# Tuning a nanobody against a MaoC family dehydratase

The starting design is a nanobody that rests all three CDR loops, and part of its framework, against a MaoC family dehydratase from Pseudomonadota. Every structure and change in binding described here is a computed prediction, not a measurement.

Target: MPHAKSGNFCAFTFDNAREFVGREIGVTAWHRVTQDQVDRFADVTRDHDWMHVDPERARRELPYGGTISFGFYTLSLLTAFSHEVGLWPDGAGYGLNYGLNRVRWMAPVPVGSRIRGRFVLEAFDPHPSGGYLSTTRATVEIEGEEKPAMVAEWLGLFMRGADAA

Starting design: QVQLVESGGALVQPGGSLRLSCAASGFTINFFVSRWYRQAPGKEREWVAGMRGSSGETSYEDSVKGRFTISRDDARNTVYLQMNSLKPEDTAVYYCNVNARMQYWGQGTQVTVSS

Predicted complex (target, then binder):
Amino acid sequence: MPHAKSGNFCAFTFDNAREFVGREIGVTAWHRVTQDQVDRFADVTRDHDWMHVDPERARRELPYGGTISFGFYTLSLLTAFSHEVGLWPDGAGYGLNYGLNRVRWMAPVPVGSRIRGRFVLEAFDPHPSGGYLSTTRATVEIEGEEKPAMVAEWLGLFMRGADAA
Amino acid sequence: QVQLVESGGALVQPGGSLRLSCAASGFTINFFVSRWYRQAPGKEREWVAGMRGSSGETSYEDSVKGRFTISRDDARNTVYLQMNSLKPEDTAVYYCNVNARMQYWGQGTQVTVSS
């Protein structure tokens, strides 16, 4: 009840986060994965495997109609998607990308596909550092496909801001 | 560097309207959740309205539903709060907020609803 109507889709707080455990925080808009994005990621990561960067060959030799994106590119997009849905607790002074418990890439993402991120808060617990550790189930969906591109259990460590009294 | 600047606060009569602006620089406001808060004298700061990045989905605090509208102009990198049917209890300093890994706040703009 309060989670859907109180503006909590935009953010949850350190004080009300418990109300969101087990619930979906938000879903992003659809975002197209382009060859230019994939090519840039290939350059930065120095991985120019033909399945990612050679559309002509990929169209001939892969069953996906062209090149596919990187699994790690999909993972890297979680930060942008989390900003879009407002995953961070209100009142945080700062947050750290703390880790991942597990990541499964369930389906390749054909270049040109649209993807979106879906986030469910699974836990929000005190941490010995004095902050709070969130566990979020992040699902990256592919438009028109039943299998997701990726499912991840994503950890964030959040510290209250000095003025969040 | 990231900056949010609110403007548009004024003295207005009950029943009047006002449009607040929050201009962002140093980042693309469409990538984040944007929010409006307000703080009346002697009260805690309270959430008023919010808008998701990209999709533009909106949500409102109950007392302002139907009277206030949050919107965004991506070309100007600016979020707005249209306030209609203003009441004396809407008197407050209004703050723009962007929810990211770190919270970003404007300096606030004063809205006063009074005869």

Numbering runs sequentially along each chain, not by an antibody scheme. The backbones of binder F31, V33 and G53 hydrogen-bond to the target backbone at H83 and E84. Binder R35 forms a salt bridge with target D90, binder R52 bonds to the backbone of target F9, I25 and V85, and CDR3 lies by target W88 and G95.

Each round mutates the parent, meaning the best binder so far.

## Round 1

What does R52A+M102F do to binding strength? R52 bonds to target backbone and leans on target F9, while M102 grazes target G93 and Y94.

Predicted strength falls sharply, and the parent stays. No reliable pose emerges. Alanine cannot make arginine's side-chain hydrogen bonds, a plausible cause, though M102F may contribute.

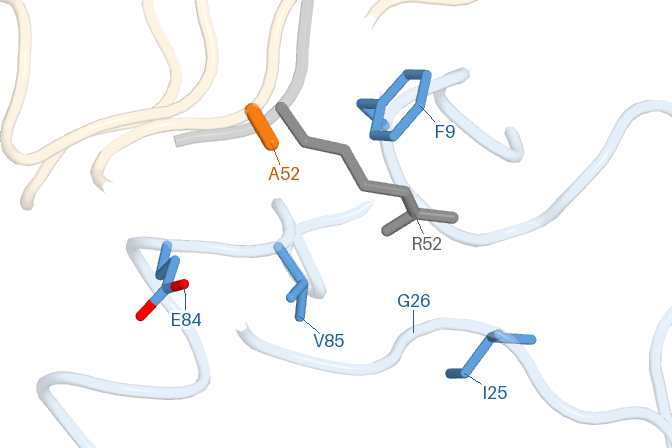
R52A beside target F9, I25, G26, E84 and V85, with the old side chain gray, the new one orange and target residues blue. These views use one predicted model apiece and draw its polar contacts as dashes; some don't hold up in repeat predictions, and the text doesn't count them.

## Round 2

After F32Y+V33A+S54Y, does the nanobody bind more or less avidly? F32 touches target H83, V33 lies against target C10, V85 and G86, and S54 meets target E84.

More avidly, the prediction says, and this becomes the parent. Y32 keeps its partner, A33 now touches target F9, and Y54 spans target H31 and E84, although binder E57 and S59 leave F9. The reach of Y54's ring may help, but no mutation is tested alone.

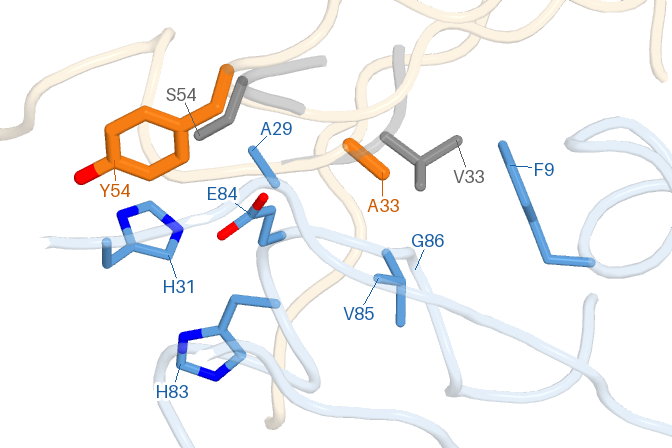
V33A and S54Y with target F9, A29, H31 and H83 through G86.

## Round 3

So, R52V+S55D+R101V: good idea or bad? R52 holds target F9 and V85, S55 brushes target A29, and R101 contacts target W88 and G95.

Bad idea: predicted binding drops steeply, and the parent stands. D55 settles against target A29 and V101 against target H83 and W88, but the bonds to target V85 and G95 disappear. Those losses may outweigh the added packing.

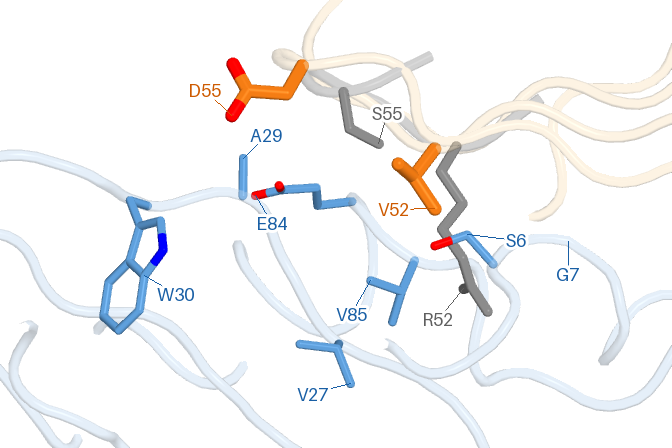
R52V and S55D with target V27, A29, W30, E84 and V85.

## Round 4

How does F31V+Y54W+A100K affect binding strength? F31's backbone bonds to target E84, Y54 covers target H31 and E84, and A100 skims target H83 and W88.

Computed strength decreases greatly, so the parent is kept. The variant has no dependable placement. Tryptophan or lysine could be too large here, but no contacts are available to confirm it.

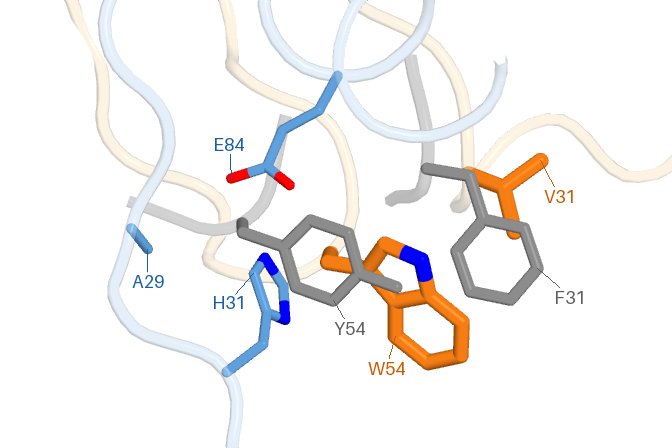
Y54W and F31V with target A29, H31 and E84.

## Round 5

Does F31Y+A33V+G53Y make binding more or less avid? All three old residues bond through their backbones to target H83 or E84, and A33 also touches target F9.

Much less avid, by prediction, and the variant is dropped without a credible pose. The starting design accommodates V33, so suspicion falls more on the tyrosines, particularly the one replacing a glycine that lies close to the target.

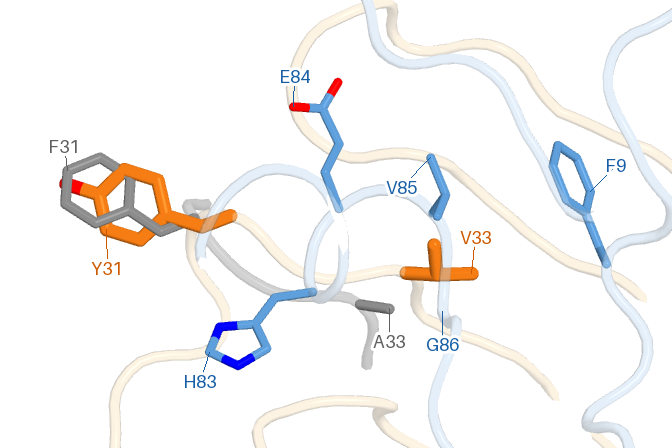
A33V and F31Y with target F9 and H83 through G86.

## Round 6

Is N97Q+R101G+Q103S a good move? Binder N97 has no lasting contact, R101 lies against target W88 and G95, bonding to the latter's backbone, and Q103 touches target A92.

A good move: predicted affinity rises, giving a new parent. S103 hydrogen-bonds to the backbone of target A92, binder S59 regains target F9, and Q97 and G101 make only glancing contact. Smaller residues at 101 and 103 may let CDR3 settle more comfortably, despite losing arginine's contacts.

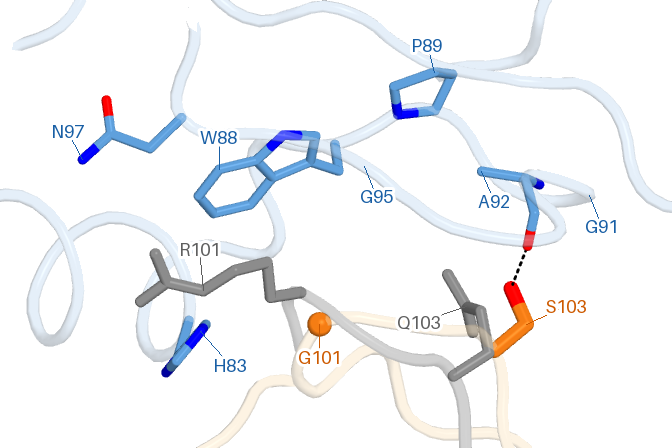
R101G and Q103S with target H83, W88, A92 and G95.

## Round 7

What is the impact of Y54S+Q97E+M102T? Y54 rests on target H31 and E84, Q97 grazes target D90, and M102 leans on target Y94.

Modelled binding weakens greatly, and the parent remains. T102 bonds to the backbone of target G93, but S54 misses target H31 and binder F31 loses its bond to target E84. Reduced packing is a likely cost, and E97 may also be repelled by target D90.

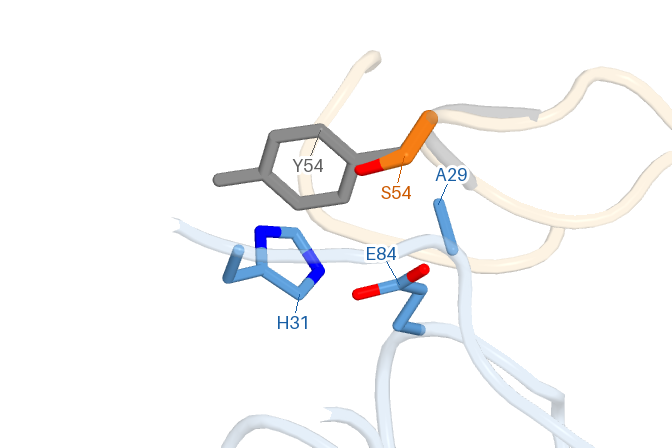
Y54S with target A29, H31 and E84.

## Round 8

With Y54R+M102G, is the grip tighter or looser? Y54 again starts on target H31 and E84, and M102 on target Y94.

Far looser, the model suggests, so neither mutation is kept. R54 retains both partners and hydrogen-bonds to target H31, but G102 hardly reaches target Y94, and binder F31's backbone bond is lost. The new hydrogen bond apparently cannot repay those losses.

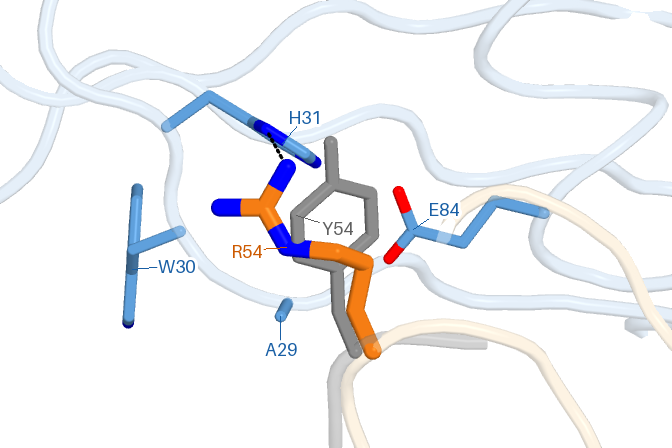
Y54R with target A29, W30, H31 and E84.

## Round 9

How about Y32W+A33W+S55G: wise or unwise? Y32 touches target H83, A33 sits against target F9 while bonding to H83, and S55 skims target A29.

Unwise: predicted binding plunges, no convincing pose appears, and the parent stays. With its backbone held so near the target, position 33 probably lacks room for tryptophan.

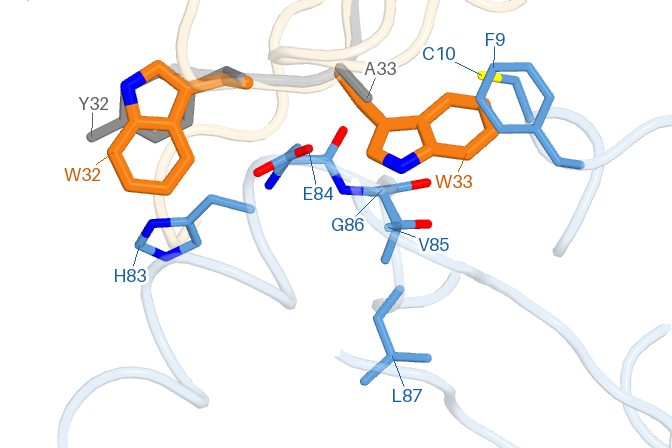
A33W and Y32W, laid onto the parent's pose, with target F9, C10 and H83 through L87.

## Round 10

What happens to binding strength with Y32G+R35S? Y32 lies on target H83, while R35 bonds to the backbone of target G86 and pairs with target D90's charge.

Computed strength falls a long way, and the variant is discarded. It cannot be placed reliably. Removing both a ring and a long, charged hydrogen-bond donor likely leaves CDR1 little to hold with.

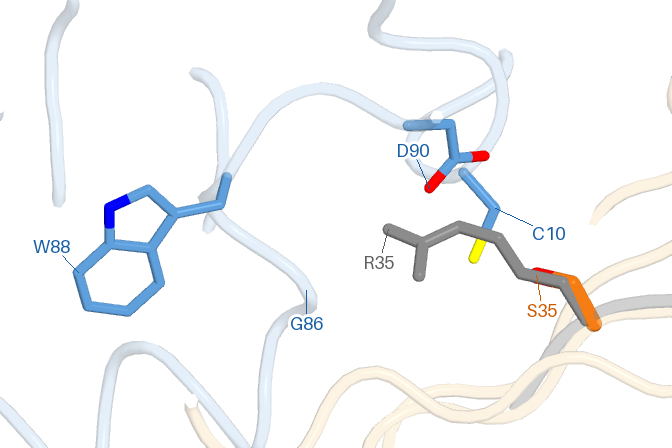
R35S, laid onto the parent's pose, with target C10, G86, W88 and D90.

## Round 11

After R52K+G53S, is binding more or less avid? R52 contacts target F9 and V85, bonding to the latter's backbone, and G53 bonds to target E84.

Much less avid in the prediction, so the parent holds. K52 bonds to the backbone of target V27 instead and leaves F9. S53 keeps its backbone bond, but binder F31 loses its own. Positive charge alone may not replace arginine's flat, branched tip, though serine could also disturb the loop.

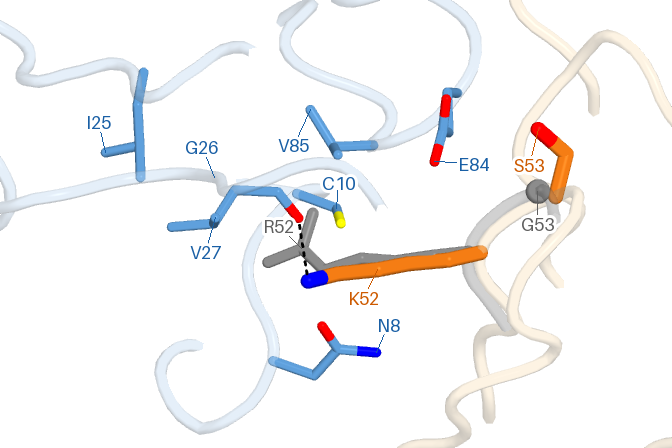
R52K and G53S with target I25, G26, V27, E84 and V85.

## Round 12

M51F+T58W: good idea or bad? M51 only brushes target F9, and T58 has no regular partner.

Bad idea: expected affinity drops, and both are set aside. Neither ring adds contact. Binder R52 gains a bond to target I25 while binder S59 leaves target F9, an exchange that does not clearly explain the decline.

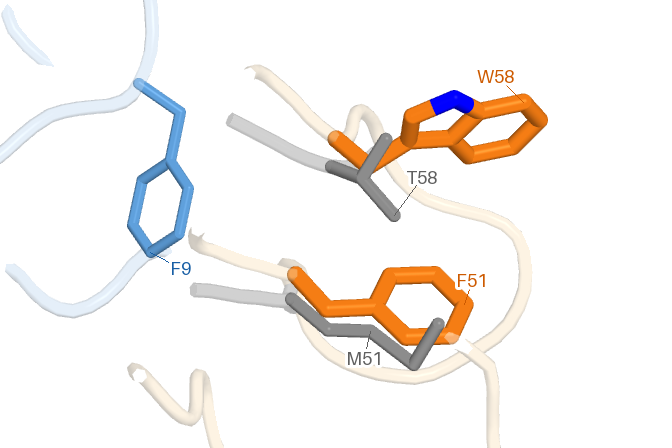
M51F and T58W with target F9.

## Round 13

How does binding strength respond to R52Y+N99D+G101Q? R52 holds target F9 and V85, N99 hydrogen-bonds to target D90, and G101 lightly meets target H83, Y94 and G95.

Predicted strength decreases, leaving the parent in place. Y52 bonds to the backbone of target N8 and F9, D99 rests on target W88, and Q101 stays peripheral. Despite the new contacts, replacing a partner of target D90 with a like charge may be costly, as may losing arginine.

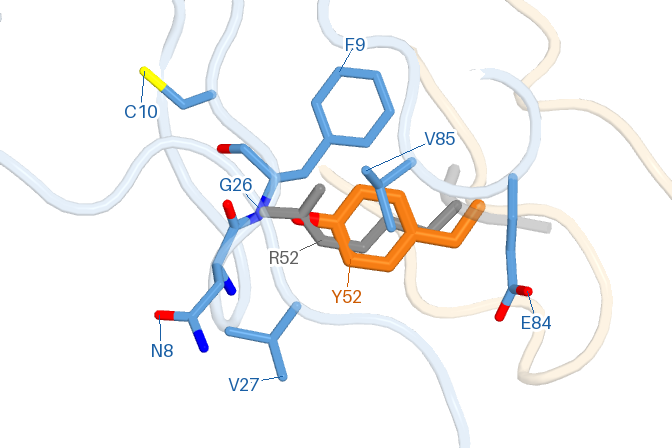
R52Y with target N8, F9, C10, V27 and V85.

## Round 14

Does the nanobody hold more or less tightly after R52V+Y54T+G101S? R52 engages target F9 and V85, Y54 spans target H31 and E84, and G101 skirts target H83, Y94 and G95.

Less tightly, as modelled, and the parent continues. V52 keeps only target F9, T54 trades target H31 for A29, and S101 adds little. The shorter CDR2 side chains probably lack the necessary reach.

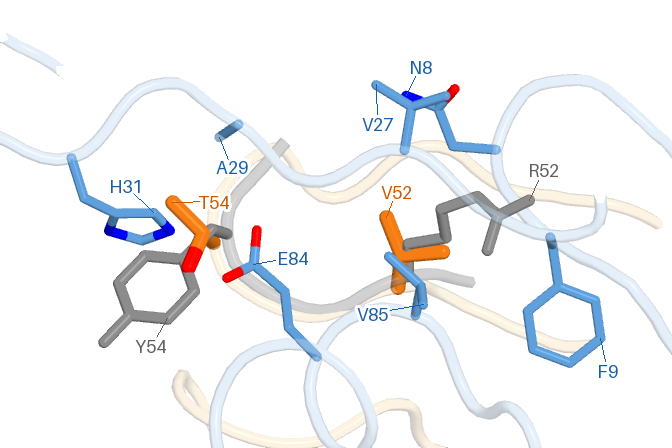
R52V and Y54T with target F9, A29, H31, E84 and V85.

## Round 15

Is G50L+Y54M+S103V a good bet? G50 grazes target F9, Y54 covers target H31 and E84, and S103 bonds to the backbone of target A92.

A bad bet: predicted binding drops heavily, and nothing carries forward. Without a trustworthy pose the cause is uncertain, but leucine may crowd glycine's place, and valine lacks serine's hydroxyl.

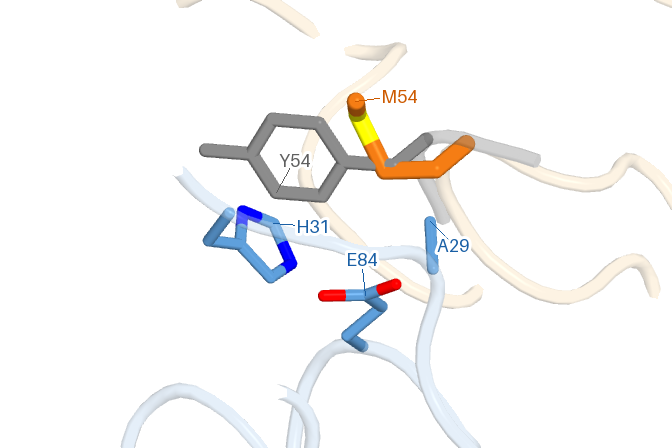
Y54M with target A29, H31 and E84.

## Round 16

What effect does S55T+Q97N have on binding strength? S55 just reaches target A29, and Q97 just reaches target D90.

Computed strength increases, and this is the new parent. T55 sits against target A29, while the restored N97 has no steady partner. Binder R52 and N99 gain bonds to target I25 and W88 respectively, and binder A100 meets target H83, although S103 loses its bond to target A92. Threonine's extra methyl may improve the fit, but the reversion could matter too.

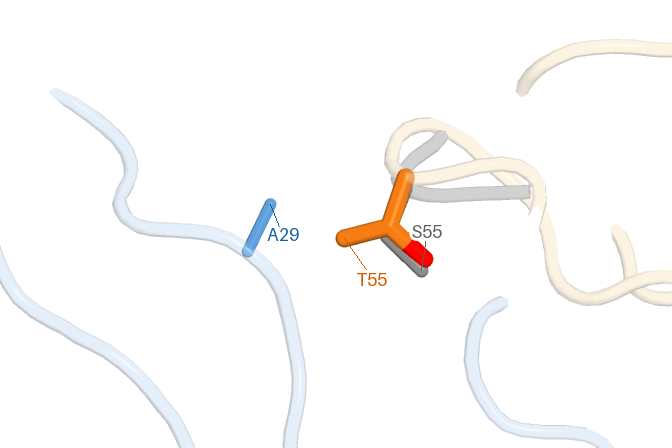
S55T with target A29.

## Round 17

More or less avid binding after R52L+Y54G+A100I? R52 bonds to the backbone of target I25 and V85, Y54 lies on target H31 and E84, and A100 touches target H83.

Far less avid, by prediction, so the parent stays. The pose shifts, L52 touches target F9 and V85 without hydrogen bonds, and G54 and I100 make only faint contact. Hydrophobic contact at 52 seems insufficient to offset these losses.

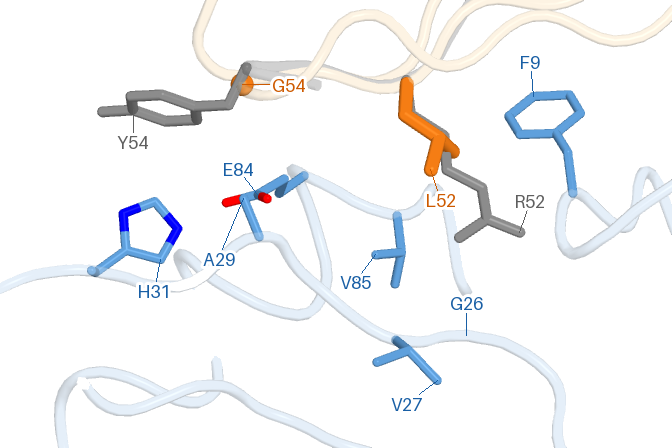
R52L and Y54G with target F9, V27, A29, H31, E84 and V85.

## Round 18

And Y32F+R35G+T55N: good idea or bad? Y32 touches target H83 and T55 target A29, while R35 lies along target F9 and C10 and bonds to the backbone of target F9 and G86.

Bad idea: expected binding falls sharply, with no reliable pose, and the parent is retained. The starting design accommodates F32, so losing R35 is the likelier cause, though T55N is not excluded.

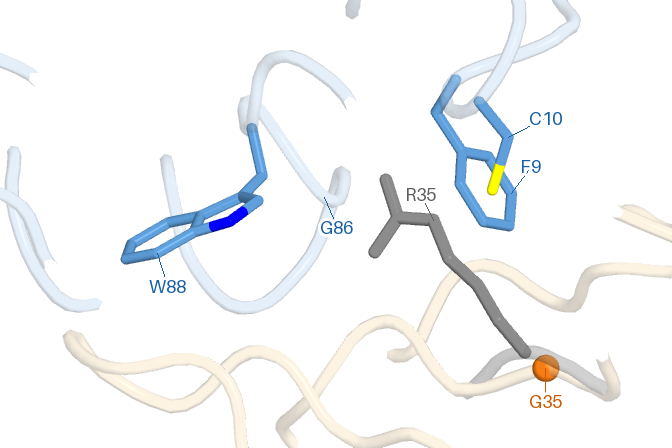
R35G, laid onto the parent's pose, with target F9, C10, G86 and W88.

## The resulting design

The best design comes from round 16 and carries F32Y+V33A+S54Y+S55T+R101G+Q103S. Its predicted binding is far better than the start's, and its interface is modelled with confidence.

Final design: QVQLVESGGALVQPGGSLRLSCAASGFTINFYASRWYRQAPGKEREWVAGMRGYTGETSYEDSVKGRFTISRDDARNTVYLQMNSLKPEDTAVYYCNVNAGMSYWGQGTQVTVSS

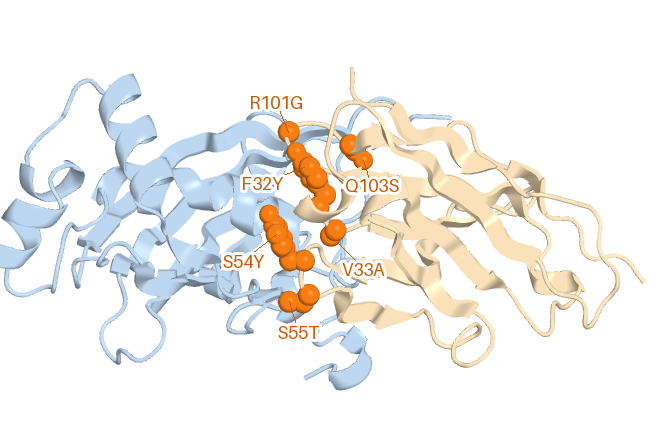
The whole final complex, with the target pale blue, the binder pale orange and side chains that differ from the start as orange spheres.

## What this target wants

The predictions favor a binder that pairs with exposed target backbone. Binder positions 31, 33 and 53 bond through their own backbones to target H83 and E84, while 101 and 103 do so with target G95 and G93. Small side chains are favored at 33, 53, 101 and 103.

They also favor arginine at binder 35 and 52, where it both covers target F9 and donates hydrogen bonds to target backbone. Every variant replacing either fares worse. Tyrosine is preferred at 54, across target H31 and E84, with threonine at 55 against target A29, a modest aromatic at 32 against target H83, and methionine at 102 against target Y94. Binder Y37 and N99 supply neutral hydrogen-bond partners for target D90 and W88.

The predictions discourage bulky residues at binder 33, 50, 53 and 100, acidic residues near target D90, and large rings that add no contact. Because every round changes several residues together, these preferences remain inferences from combinations.